Biochemist: How does the starting design sit on its target, the bromodomain of human bromodomain testis-specific protein?

Target: VKVTEQLRHCSEILKEMLAKKHFSYAWPFYNPVDVNALGLHNYYDVVKNPMDLGTIKEKMDNQEYKDAYKFAADVRLMFMNCYKYNPPDHEVVTMARMLQDVFETHFSKI

Starting antibody Fv: VH: QVQLQESGPGLVKPSQTLSLTCSFSGFPLTDMFIALGWIRQPSGKGLEWLAHIYGNDRKYYNPSLKSRLTISKDTSKNQVSLKITSVTAADTAVYFCARILLLKPYVDSWGQGTLVTVSS VL: DIQMTQSTSSLSASVGDRVTITCRASQSGIYRINWYQQKPGKAVKLLIYWTDDLESGVPSRFSGSGSGTDYTLTISSLQQEDFATYFCQQFRNFRLTFGQGTKLEIK

Modelled complex:
């Protein structure tokens, strides 16, 4: 039905976000935040529900999203975590906005 | 034409502070997406990233060494400096200045390197 | 911390040989691996970026591939000027991590 077609479109959006075309600003979001490597001592105090594109891809591949809005919620969670934790002048916030523009543009067409 | 040139003391005694300077030309270090940093190589060994600093003054350090490292820049002189405190023989290496492009991200330019020997 | 392992520290080969150098990430993930060439007395040179893209001016006999944890640099027909040390590198969490290097020597 329509839900299955919408999830196929979500899979294509995820593929687009992972494409080389967007690599310049997408790479910080490929994998879970490594708290120890970054020395982010308070990360889990601020970010209760970590999310990243690698985790989203695994959930998509394992058919864990029951509709397009569940997928979009995880994508937006990933960006919101970045905005919530980081100062607004951090380069990663600029990169998040650029990638979110890609996501919201494609998702608006579903 | 990006140019990076390292300068250093050549010889440093154990327990002293090692000071390195990278003089750069061909680009301004003012962009938050462009960094200069330091990578070292002990003789016959691999490459070890030490630290880098972005045009917006954001700094990142190798966590295994960060208590001993200080990176800074002087934009009026087009220089980036690294200090390593309390040196030992393990700090003997060739030290490279490197330009890192955050939007790539890879090292797109390397200096020729400067040898620093830690010896009594 | 993500470690990059080049399990072969030294490799002997002859001009004309096909050579493959490997690099393994310590954890699964989405990585884009860069490869560098180092010759004595010369500046280190970027060869391959983003796993399989050739840097401008690098001969087409060099290629890169891989995914997940396993990545390779291939030289399809080794030339005299290709004897050097090769490093893989990844960038994550604003940190650079290099493999230990593979020295390619004349047989």
């Amino acid at each position: 039905v329509k839900v299955t077609e919408q999830l196929r479109h979500c899979s294509e959006i995820l593929k687009e976000m992972l494409a080389k075309k967007h690599f310049s600003y997408a790479w910080p979001f490929y994998n879970p935040v490594d708290v120890n490597a970054l020395g982010l001592h308070n990360y889990y105090d601020v970010v209760k529900n970590p999310m990243d594109l690698g985790t989203i891809k695994e959930k998509m591949d394992n058919q864990e999203y029951k509709d397009a809005y569940k997928f979009a919620a995880d994508v937006r969670l990933m960006f919101m975590n970045c905005y919530k934790y980081n100062p607004p002048d951090h380069e990663v916030v600029t990169m998040a906005r650029m990638l979110q523009d890609v996501f919201e543009t494609h998702f608006s067409k579903i | 034409q990006v140019q990076l040139q390292e300068s250093g003391p050549g010889l440093v005694k154990p327990s002293q502070t090692l000071s390195l300077t990278c003089s750069f030309s061909g680009f301004p270090l003012t962009d938050m997406f462009i960094a200069l940093g330091w990578i070292r190589q002990p003789s016959g060994k691999g490459l070890e990233w030490l630290a880098h600093i972005y045009g917006n003054d954001r700094k990142y350090y190798n966590p295994s060494l960060k208590s001993r490292l200080t990176i800074s820049k002087d934009t009026s002189k087009n220089q980036v400096s690294l200090k390593i405190t309390s040196v030992t023989a393990a700090d003997t290496a060739v030290y490279f200045c490197a330009r890192i492009l955050l939007l790539k991200p890879y090292v797109d330019s390397w200096g020729q390197g400067t040898l620093v020997t830690v010896s009594s | 911390d993500i470690q990059m392992t080049q399990s072969t520290s030294s490799l002997s080969a002859s001009v004309g040989d096909r050579v493959t150098i490997t690099c393994r990430a310590s954890q699964s993930g989405i990585y884009r691996i860069n490869w560098y060439q180092q010759k004595p007395g010369k500046a280190v040179k970027l060869l391959i970026y983003w796993t399989d893209d050739l840097e401008s001016g690098v001969p087409s006999r060099f290629s890169g591939s891989g995914s997940g944890t396993d990545y390779t640099l291939t030289i399809s027909s080794l030339q005299q000027e290709d004897f050097a040390t090769y490093f893989c590198q990844q960038f994550r969490n604003f940190r650079l991590t290099f493999g230990q290097g593979t020295k390619l020597e004349i047989k």

Structural biologist: Every structure and outcome here is computed, with nothing measured in a lab. Numbering runs sequentially along each chain, and I mark antibody residues as heavy or light; all others are the target's.

Heavy Met32, Phe33, Asn56 and Arg58 gather around target Glu91. The third loops of both chains meet at target Trp27. Light Ile30, Arg32 and Trp50 cover the target's Leu18, Phe23 and Tyr30 patch, while light Asp52 and Asp53 pair with target Lys20. This is our first baseline.

Biochemist: What does heavy Pro105Ile with light Asn93Asp do?

Structural biologist: It is predicted to be harmful, so the baseline stays. In CDR-H3, isoleucine keeps proline's contacts with Phe23 and Trp27. In CDR-L3, aspartate keeps Leu38 but leaves Ala37 and approaches the similarly charged Asp34. Either change could be responsible.

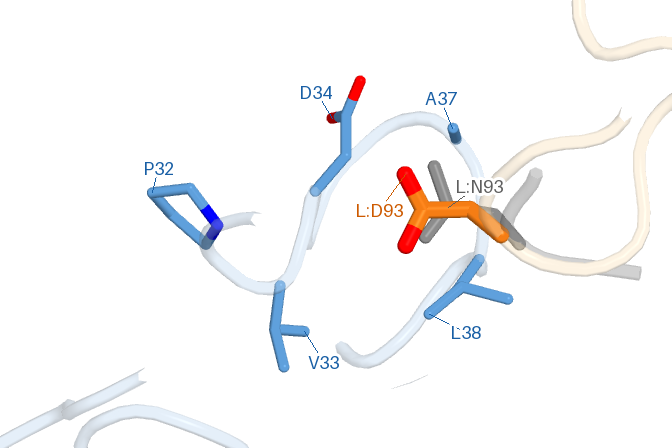
Light Asn93Asp with target Asp34, Ala37 and Leu38, showing the old side chain in gray, the new in orange and target residues in blue. Here and below, any dashes link polar atoms that lie close in one sampled model; the discussion ignores those that don't recur across predictions.

Biochemist: And heavy Leu103Tyr with light Asp53Glu?

Structural biologist: Predicted binding is reduced. Tyrosine in CDR-H3 still rests against Ser24, but the backbone hydrogen bond there disappears. The longer acid in CDR-L2 preserves the Lys20 salt bridge. The ring may shift its loop, though neither change is isolated.

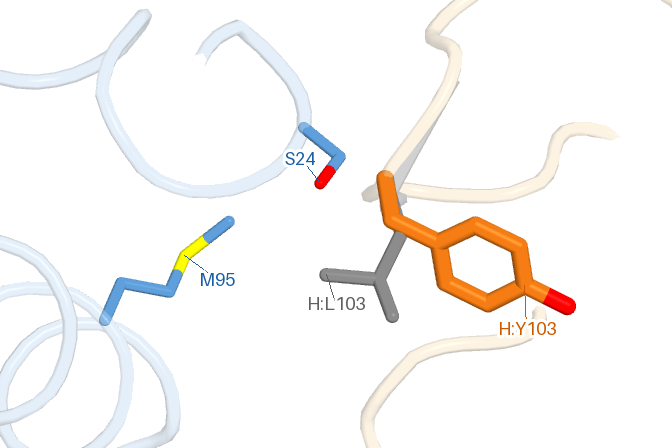
Heavy Leu103Tyr with target Ser24 and Met95.

Biochemist: What about heavy Leu102Val alone?

Structural biologist: That is expected to hurt. The shorter, branched residue keeps its backbone hydrogen bond to Trp27 and still touches Met95, but no longer reaches Glu91. Its CDR-H3 neighbours lose the Ser24 hydrogen bond and the Phe23 contact, so the loop may sit less well.

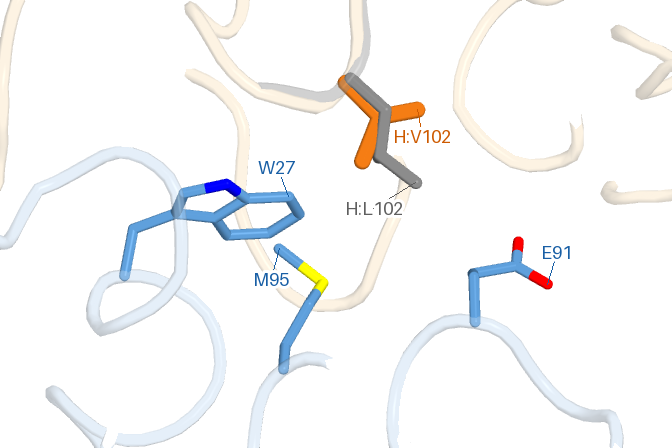
Heavy Leu102Val with target Trp27, Glu91 and Met95.

Biochemist: How does heavy Met32His with light Arg32Ile fare?

Structural biologist: It underperforms in silico. Methionine in CDR-H1 lies against Glu91, whereas histidine only grazes it and Asp89. In CDR-L1, isoleucine gives up arginine's hydrogen bond to the Leu18 backbone and trades Phe23 for Trp27, keeping Tyr30.

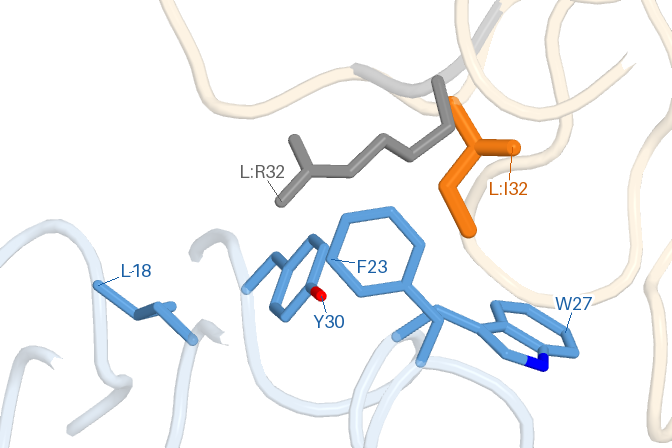
Light Arg32Ile with target Leu18, Phe23, Trp27 and Tyr30.

Biochemist: And light Arg32Ile/Phe91Met?

Structural biologist: Predicted binding is improved, and this becomes the baseline. Isoleucine loses the Leu18 hydrogen bond but holds both Phe23 and Tyr30, rings that plausibly suit a nonpolar partner. Flexible methionine replaces phenylalanine against Trp27, and heavy Tyr60 gains a hydrogen bond to Glu91. The credit belongs to the pair.

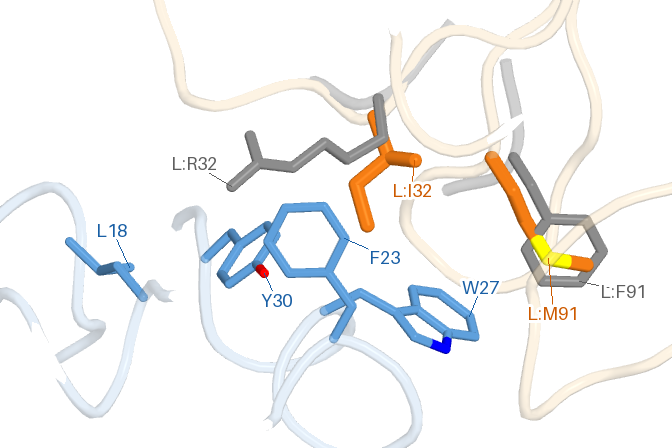
Light Arg32Ile/Phe91Met with target Leu18, Phe23, Trp27 and Tyr30.

Biochemist: What does light Asn93Asp do by itself here?

Structural biologist: It is predicted to be helpful and is carried forward. Like asparagine in this baseline, aspartate touches Asp34 and Leu38 and hydrogen-bonds to the Asp34 backbone. It also brings like charges together, so the contacts don't explain the gain. This casts suspicion on heavy Pro105Ile in the earlier pair, although the background differs.

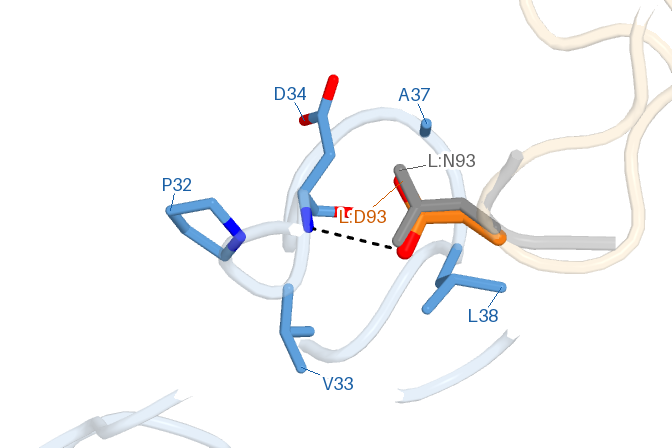
Light Asn93Asp with target Val33, Asp34 and Leu38.

Biochemist: How about heavy Arg58Asp with light Met91Gln?

Structural biologist: That variant is expected to hurt. Arginine in CDR-H2 forms salt bridges with Asp89 and Glu91; aspartate loses both and hydrogen-bonds to His90. Glutamine stays against Trp27 but is more polar than methionine. Reversing the charge beside two acids is a likely cost, though either change may contribute.

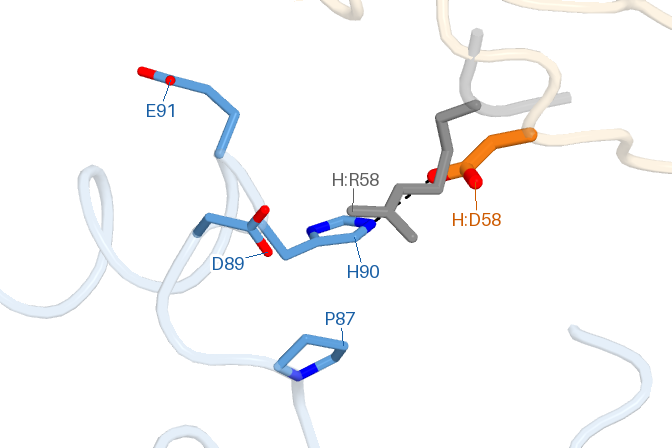
Heavy Arg58Asp with target Asp89, His90 and Glu91.

Biochemist: And heavy Leu102Thr?

Structural biologist: It is predicted to be harmless, but isn't kept. Threonine retains the backbone hydrogen bond to Trp27 and the Met95 contact, while giving up leucine's packing against Trp27 and Glu91. Since threonine is shaped much like valine, lost bulk alone cannot explain valine's result.

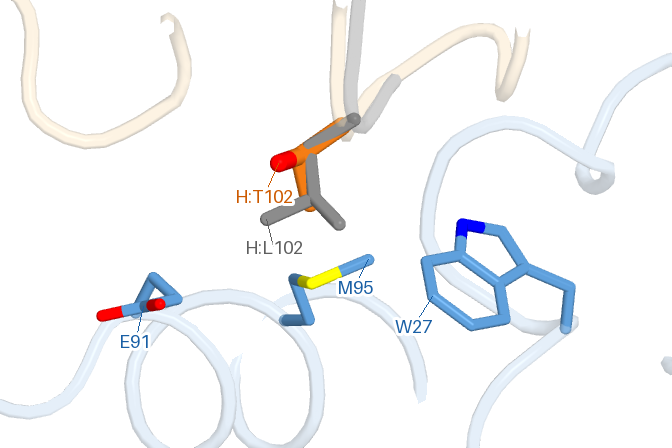
Heavy Leu102Thr with target Trp27, Glu91 and Met95.

Biochemist: What happens with heavy Pro28Ser/Leu36Val/Tyr54Leu?

Structural biologist: It outperforms the baseline in silico and replaces it. Leucine in CDR-H2 settles against Glu91, which tyrosine only brushes. The two CDR-H1 positions make no lasting target contact before or after, so any effect is presumably indirect. Light Phe94 takes up contacts with Glu91 and Met95 as heavy Leu102 loses them, suggesting a repacking that I can't assign to one change.

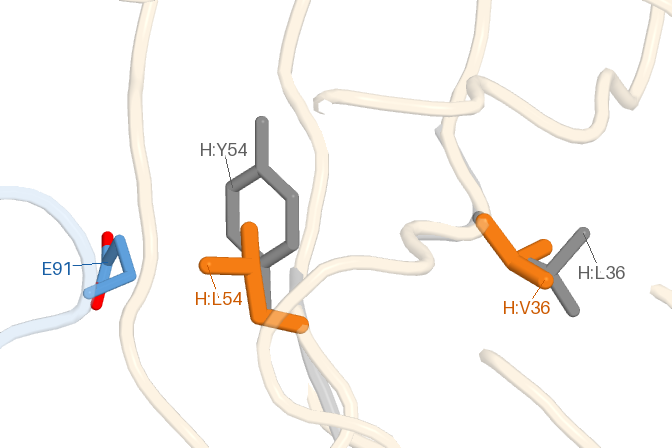
Heavy Leu36Val/Tyr54Leu with target Glu91.

Biochemist: And heavy Leu54Lys/Arg58Tyr with light Asp93Arg?

Structural biologist: Predicted binding is sharply reduced. Lysine gains a salt bridge to Glu91, but tyrosine forfeits those to Asp89 and Glu91. Light Arg93 spreads over Pro32, Val33, Asp34 and Leu38, hydrogen-bonding to the target backbone. Its bulk may displace the loop; the new contacts alone don't explain the drop.

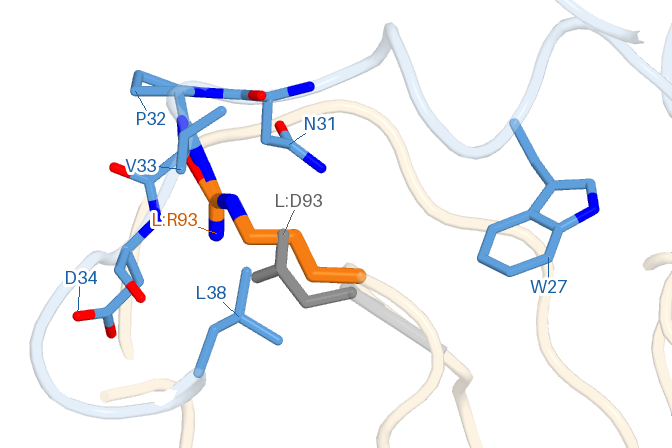
Light Asp93Arg with target Asn31, Pro32, Val33, Asp34 and Leu38.

Biochemist: What about heavy Leu103Arg with light Ile32Phe/Asp93Met?

Structural biologist: Predicted binding is essentially unchanged, so the baseline stands. Arginine adds a hydrogen bond to Ser24, and phenylalanine reaches Lys20 as well as Phe23 and Tyr30. Methionine leaves Asp34 to lie among the nonpolar Val33, Ala37 and Leu38. These reasonable pairings bring no net gain.

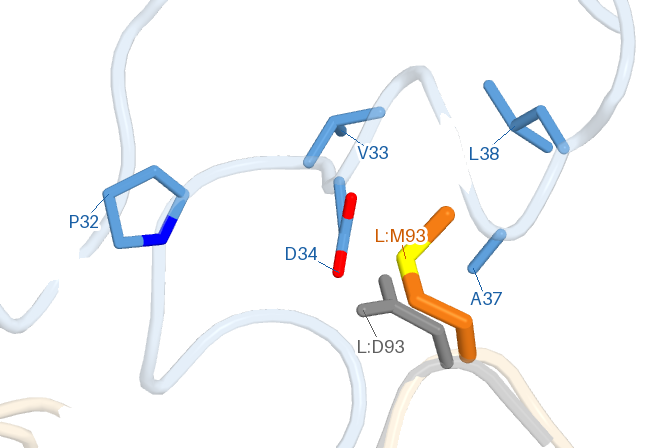
Light Asp93Met with target Val33, Asp34, Ala37 and Leu38.

Biochemist: And heavy Asn56Lys/Arg58Tyr with light Arg92Tyr?

Structural biologist: The combination is predicted to be harmless and isn't adopted. Lysine loses asparagine's hydrogen bond to Glu91. Heavy Tyr58 replaces the salt bridges with a hydrogen bond to Asp89 and stays against His90, so those bridges seem dispensable here. Light Tyr92 preserves arginine's contacts with Asn31 and the Pro32 backbone.

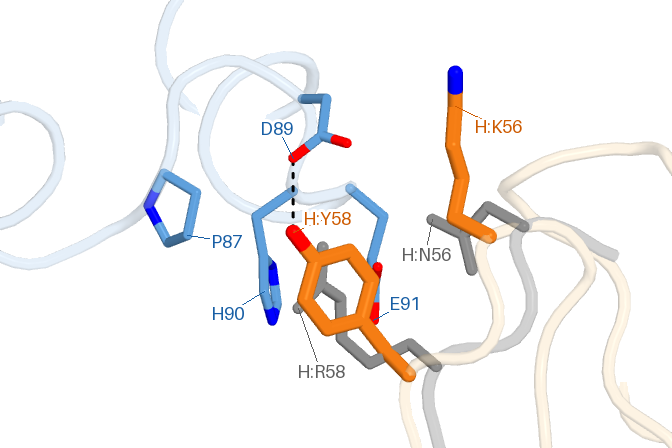
Heavy Asn56Lys/Arg58Tyr with target Asp89, His90 and Glu91.

Biochemist: How does heavy Arg58Ser with light Ile32Met/Trp50Lys do?

Structural biologist: It underperforms badly in silico. No reliable placement emerges, so I can only reason from the old contacts. Serine is probably too short to span Asp89, His90 and Glu91. Lysine removes a CDR-L2 ring from Phe23 and could repel Lys20, while methionine alters the neighbouring contact with Phe23 and Tyr30.

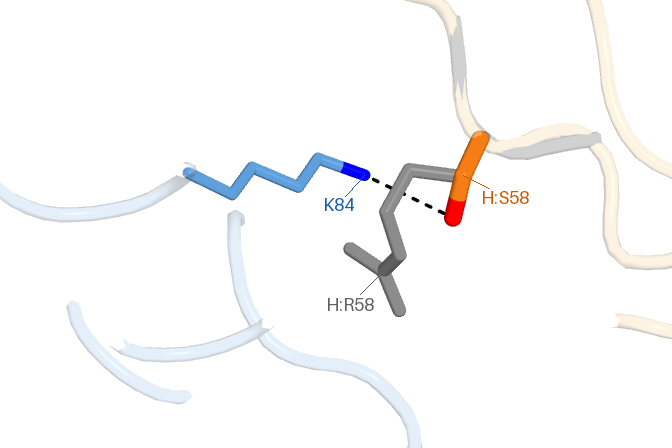
Heavy Arg58Ser with target Lys84, the old binder superimposed on the new pose.

Biochemist: What about heavy Asn56Ser?

Structural biologist: Predicted binding is about unchanged, and asparagine stays. The shorter serine only skims Glu91 and loses the hydrogen bond, suggesting that this bond matters little while other residues surround the glutamate.

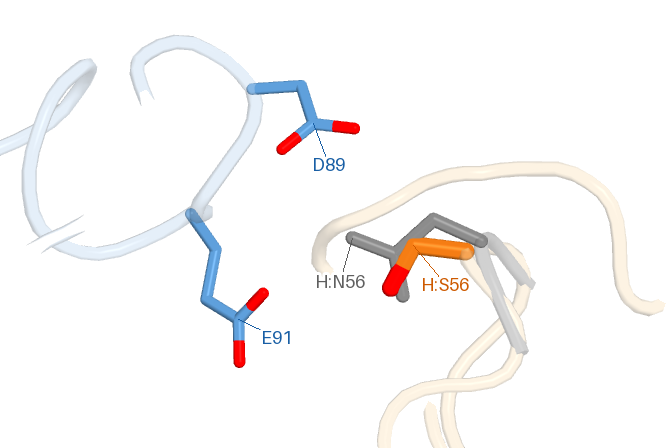
Heavy Asn56Ser with target Asp89 and Glu91.

Biochemist: And heavy Leu103Ser/Lys104Val?

Structural biologist: That is predicted to be harmless, leaving the baseline in place. Serine gives up most of leucine's contact with Ser24. Valine, like lysine, has only glancing contact around Phe23. This stretch of CDR-H3 seems to ask little of its side chains.

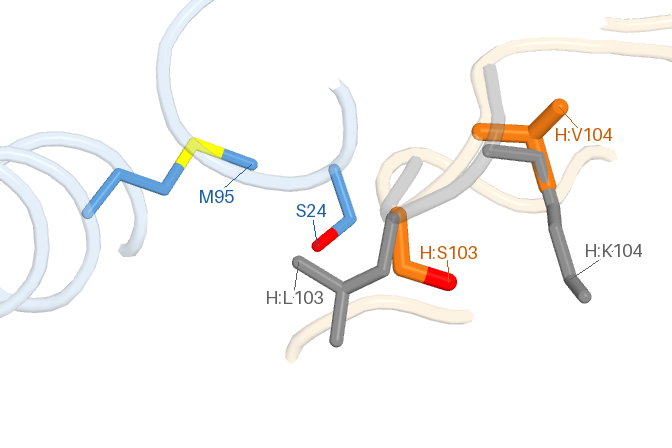
Heavy Leu103Ser/Lys104Val with target Ser24 and Met95.

Biochemist: What does light Ile30Val/Asp53Glu/Asp93Val do?

Structural biologist: It is expected to hurt considerably. Light Val30 keeps Tyr30 and the backbone hydrogen bond to Asn31 but falls short of Leu18. Glutamate still pairs with Lys20, and light Val93 still touches Asp34 and Leu38. Light Trp50 loses its Lys20 contact. These modest shifts don't fully explain so large a drop, although light Asp53Glu also appears in an earlier unfavourable variant.

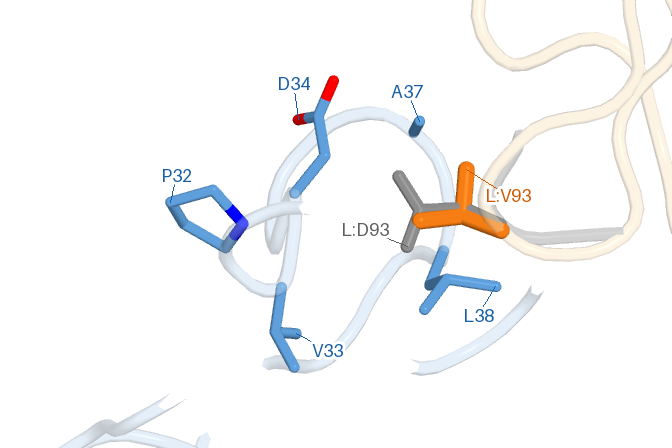
Light Asp93Val with target Asp34, Ala37 and Leu38.

Biochemist: And heavy Leu103Gln?

Structural biologist: Predicted binding is effectively unchanged, and leucine remains. Glutamine rests against Ser24 as leucine does, so that contact apparently doesn't require a hydrophobic side chain.

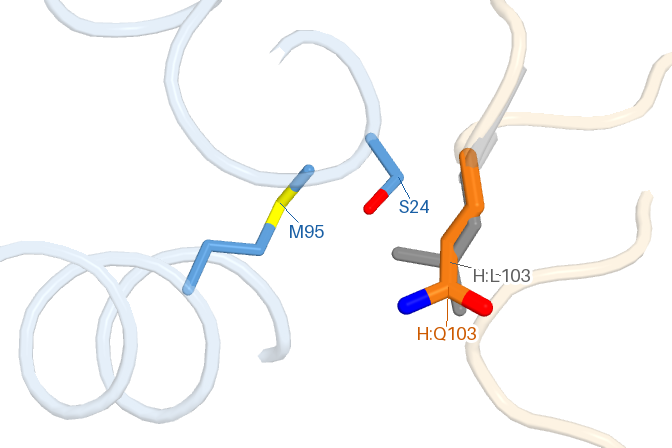
Heavy Leu103Gln with target Ser24 and Met95.

Biochemist: How about light Ile30Phe/Ile32Phe?

Structural biologist: The pair is predicted to be harmless, but isn't carried forward. Both rings preserve the isoleucines' contacts, with light Phe30 adding Gly54 and Lys57, and light Phe32 adding Lys20. The patch seems to have room for larger nonpolar groups without rewarding them.

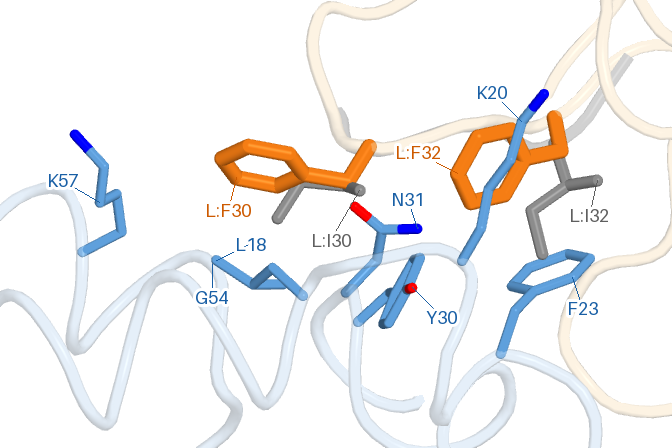
Light Ile30Phe/Ile32Phe with target Leu18, Lys20, Phe23, Tyr30, Gly54 and Lys57.

Biochemist: And light Gly29Leu/Asp93Trp?

Structural biologist: Predicted binding is greatly reduced. Leucine presses against Asn31, which glycine hardly reaches. Tryptophan leaves Asp34 and lies among Pro28, Val33, Leu38 and Val92. Meanwhile, light Ile30 loses Leu18 and light Arg92 loses Asn31. Added bulk, or the loss of glycine's backbone freedom, may pull the loops out of position.

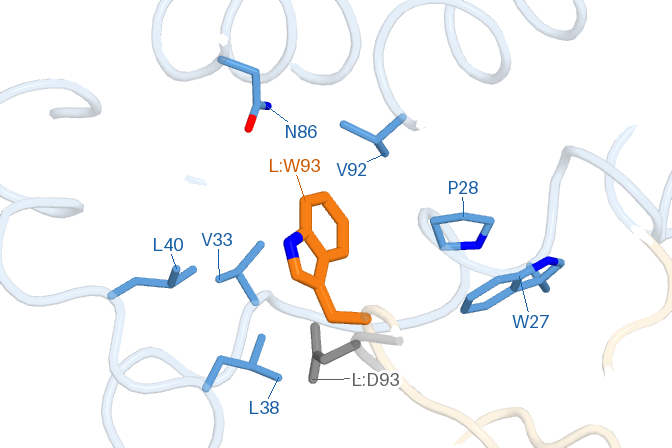
Light Asp93Trp with target Pro28, Val33, Leu38 and Val92.

Biochemist: Which design comes out best overall?

Structural biologist: The one carrying heavy Pro28Ser/Leu36Val/Tyr54Leu and light Arg32Ile/Phe91Met/Asn93Asp. It far outperforms the start in silico, and its interface is predicted with confidence.

Its sequence: VH: QVQLQESGPGLVKPSQTLSLTCSFSGFSLTDMFIAVGWIRQPSGKGLEWLAHILGNDRKYYNPSLKSRLTISKDTSKNQVSLKITSVTAADTAVYFCARILLLKPYVDSWGQGTLVTVSS VL: DIQMTQSTSSLSASVGDRVTITCRASQSGIYIINWYQQKPGKAVKLLIYWTDDLESGVPSRFSGSGSGTDYTLTISSLQQEDFATYFCQQMRDFRLTFGQGTKLEIK

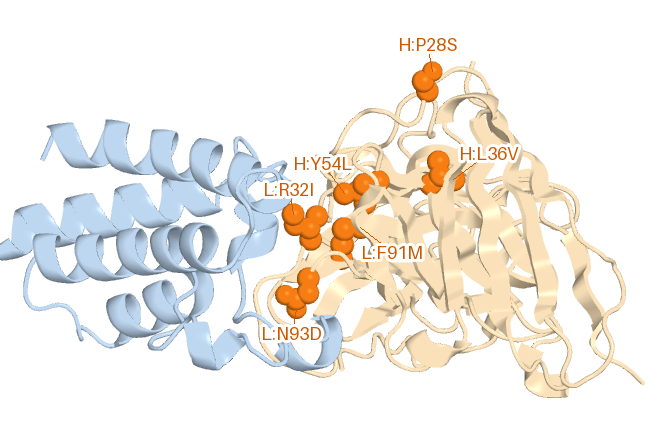
The whole final complex, with the target pale blue, the binder pale orange and side chains that differ from the start as orange spheres.

Biochemist: So what does this target want from a binder?

Structural biologist: The predictions favour nonpolar cover for its aromatic surface: light Ile30, Ile32 and Trp50 over Leu18, Phe23 and Tyr30, with light Met91, light Phe94 and heavy Pro105 around Trp27. Heavy Leu102 adds a backbone hydrogen bond there.

Around Glu91, they favour packing from heavy Phe33 and Leu54, a hydrogen bond from heavy Tyr60, and a long hydrogen-bond donor at heavy 58 reaching Asp89. Arginine serves, as does tyrosine in one combination. Light Asp52 and Asp53 complement Lys20. At light 93, aspartate is favoured despite nearby Asp34, and methionine is tolerated in combination. Heavy 56 accepts serine, and heavy 103 accepts several polar residues.

They argue against valine at heavy 102. With less certainty, because these changes come in groups, they also discourage aspartate or serine at heavy 58, lysine at light 50, glutamate at light 53, shortening light 30, and arginine, valine or tryptophan at light 93. Extra contacts alone are no assurance of better predicted binding.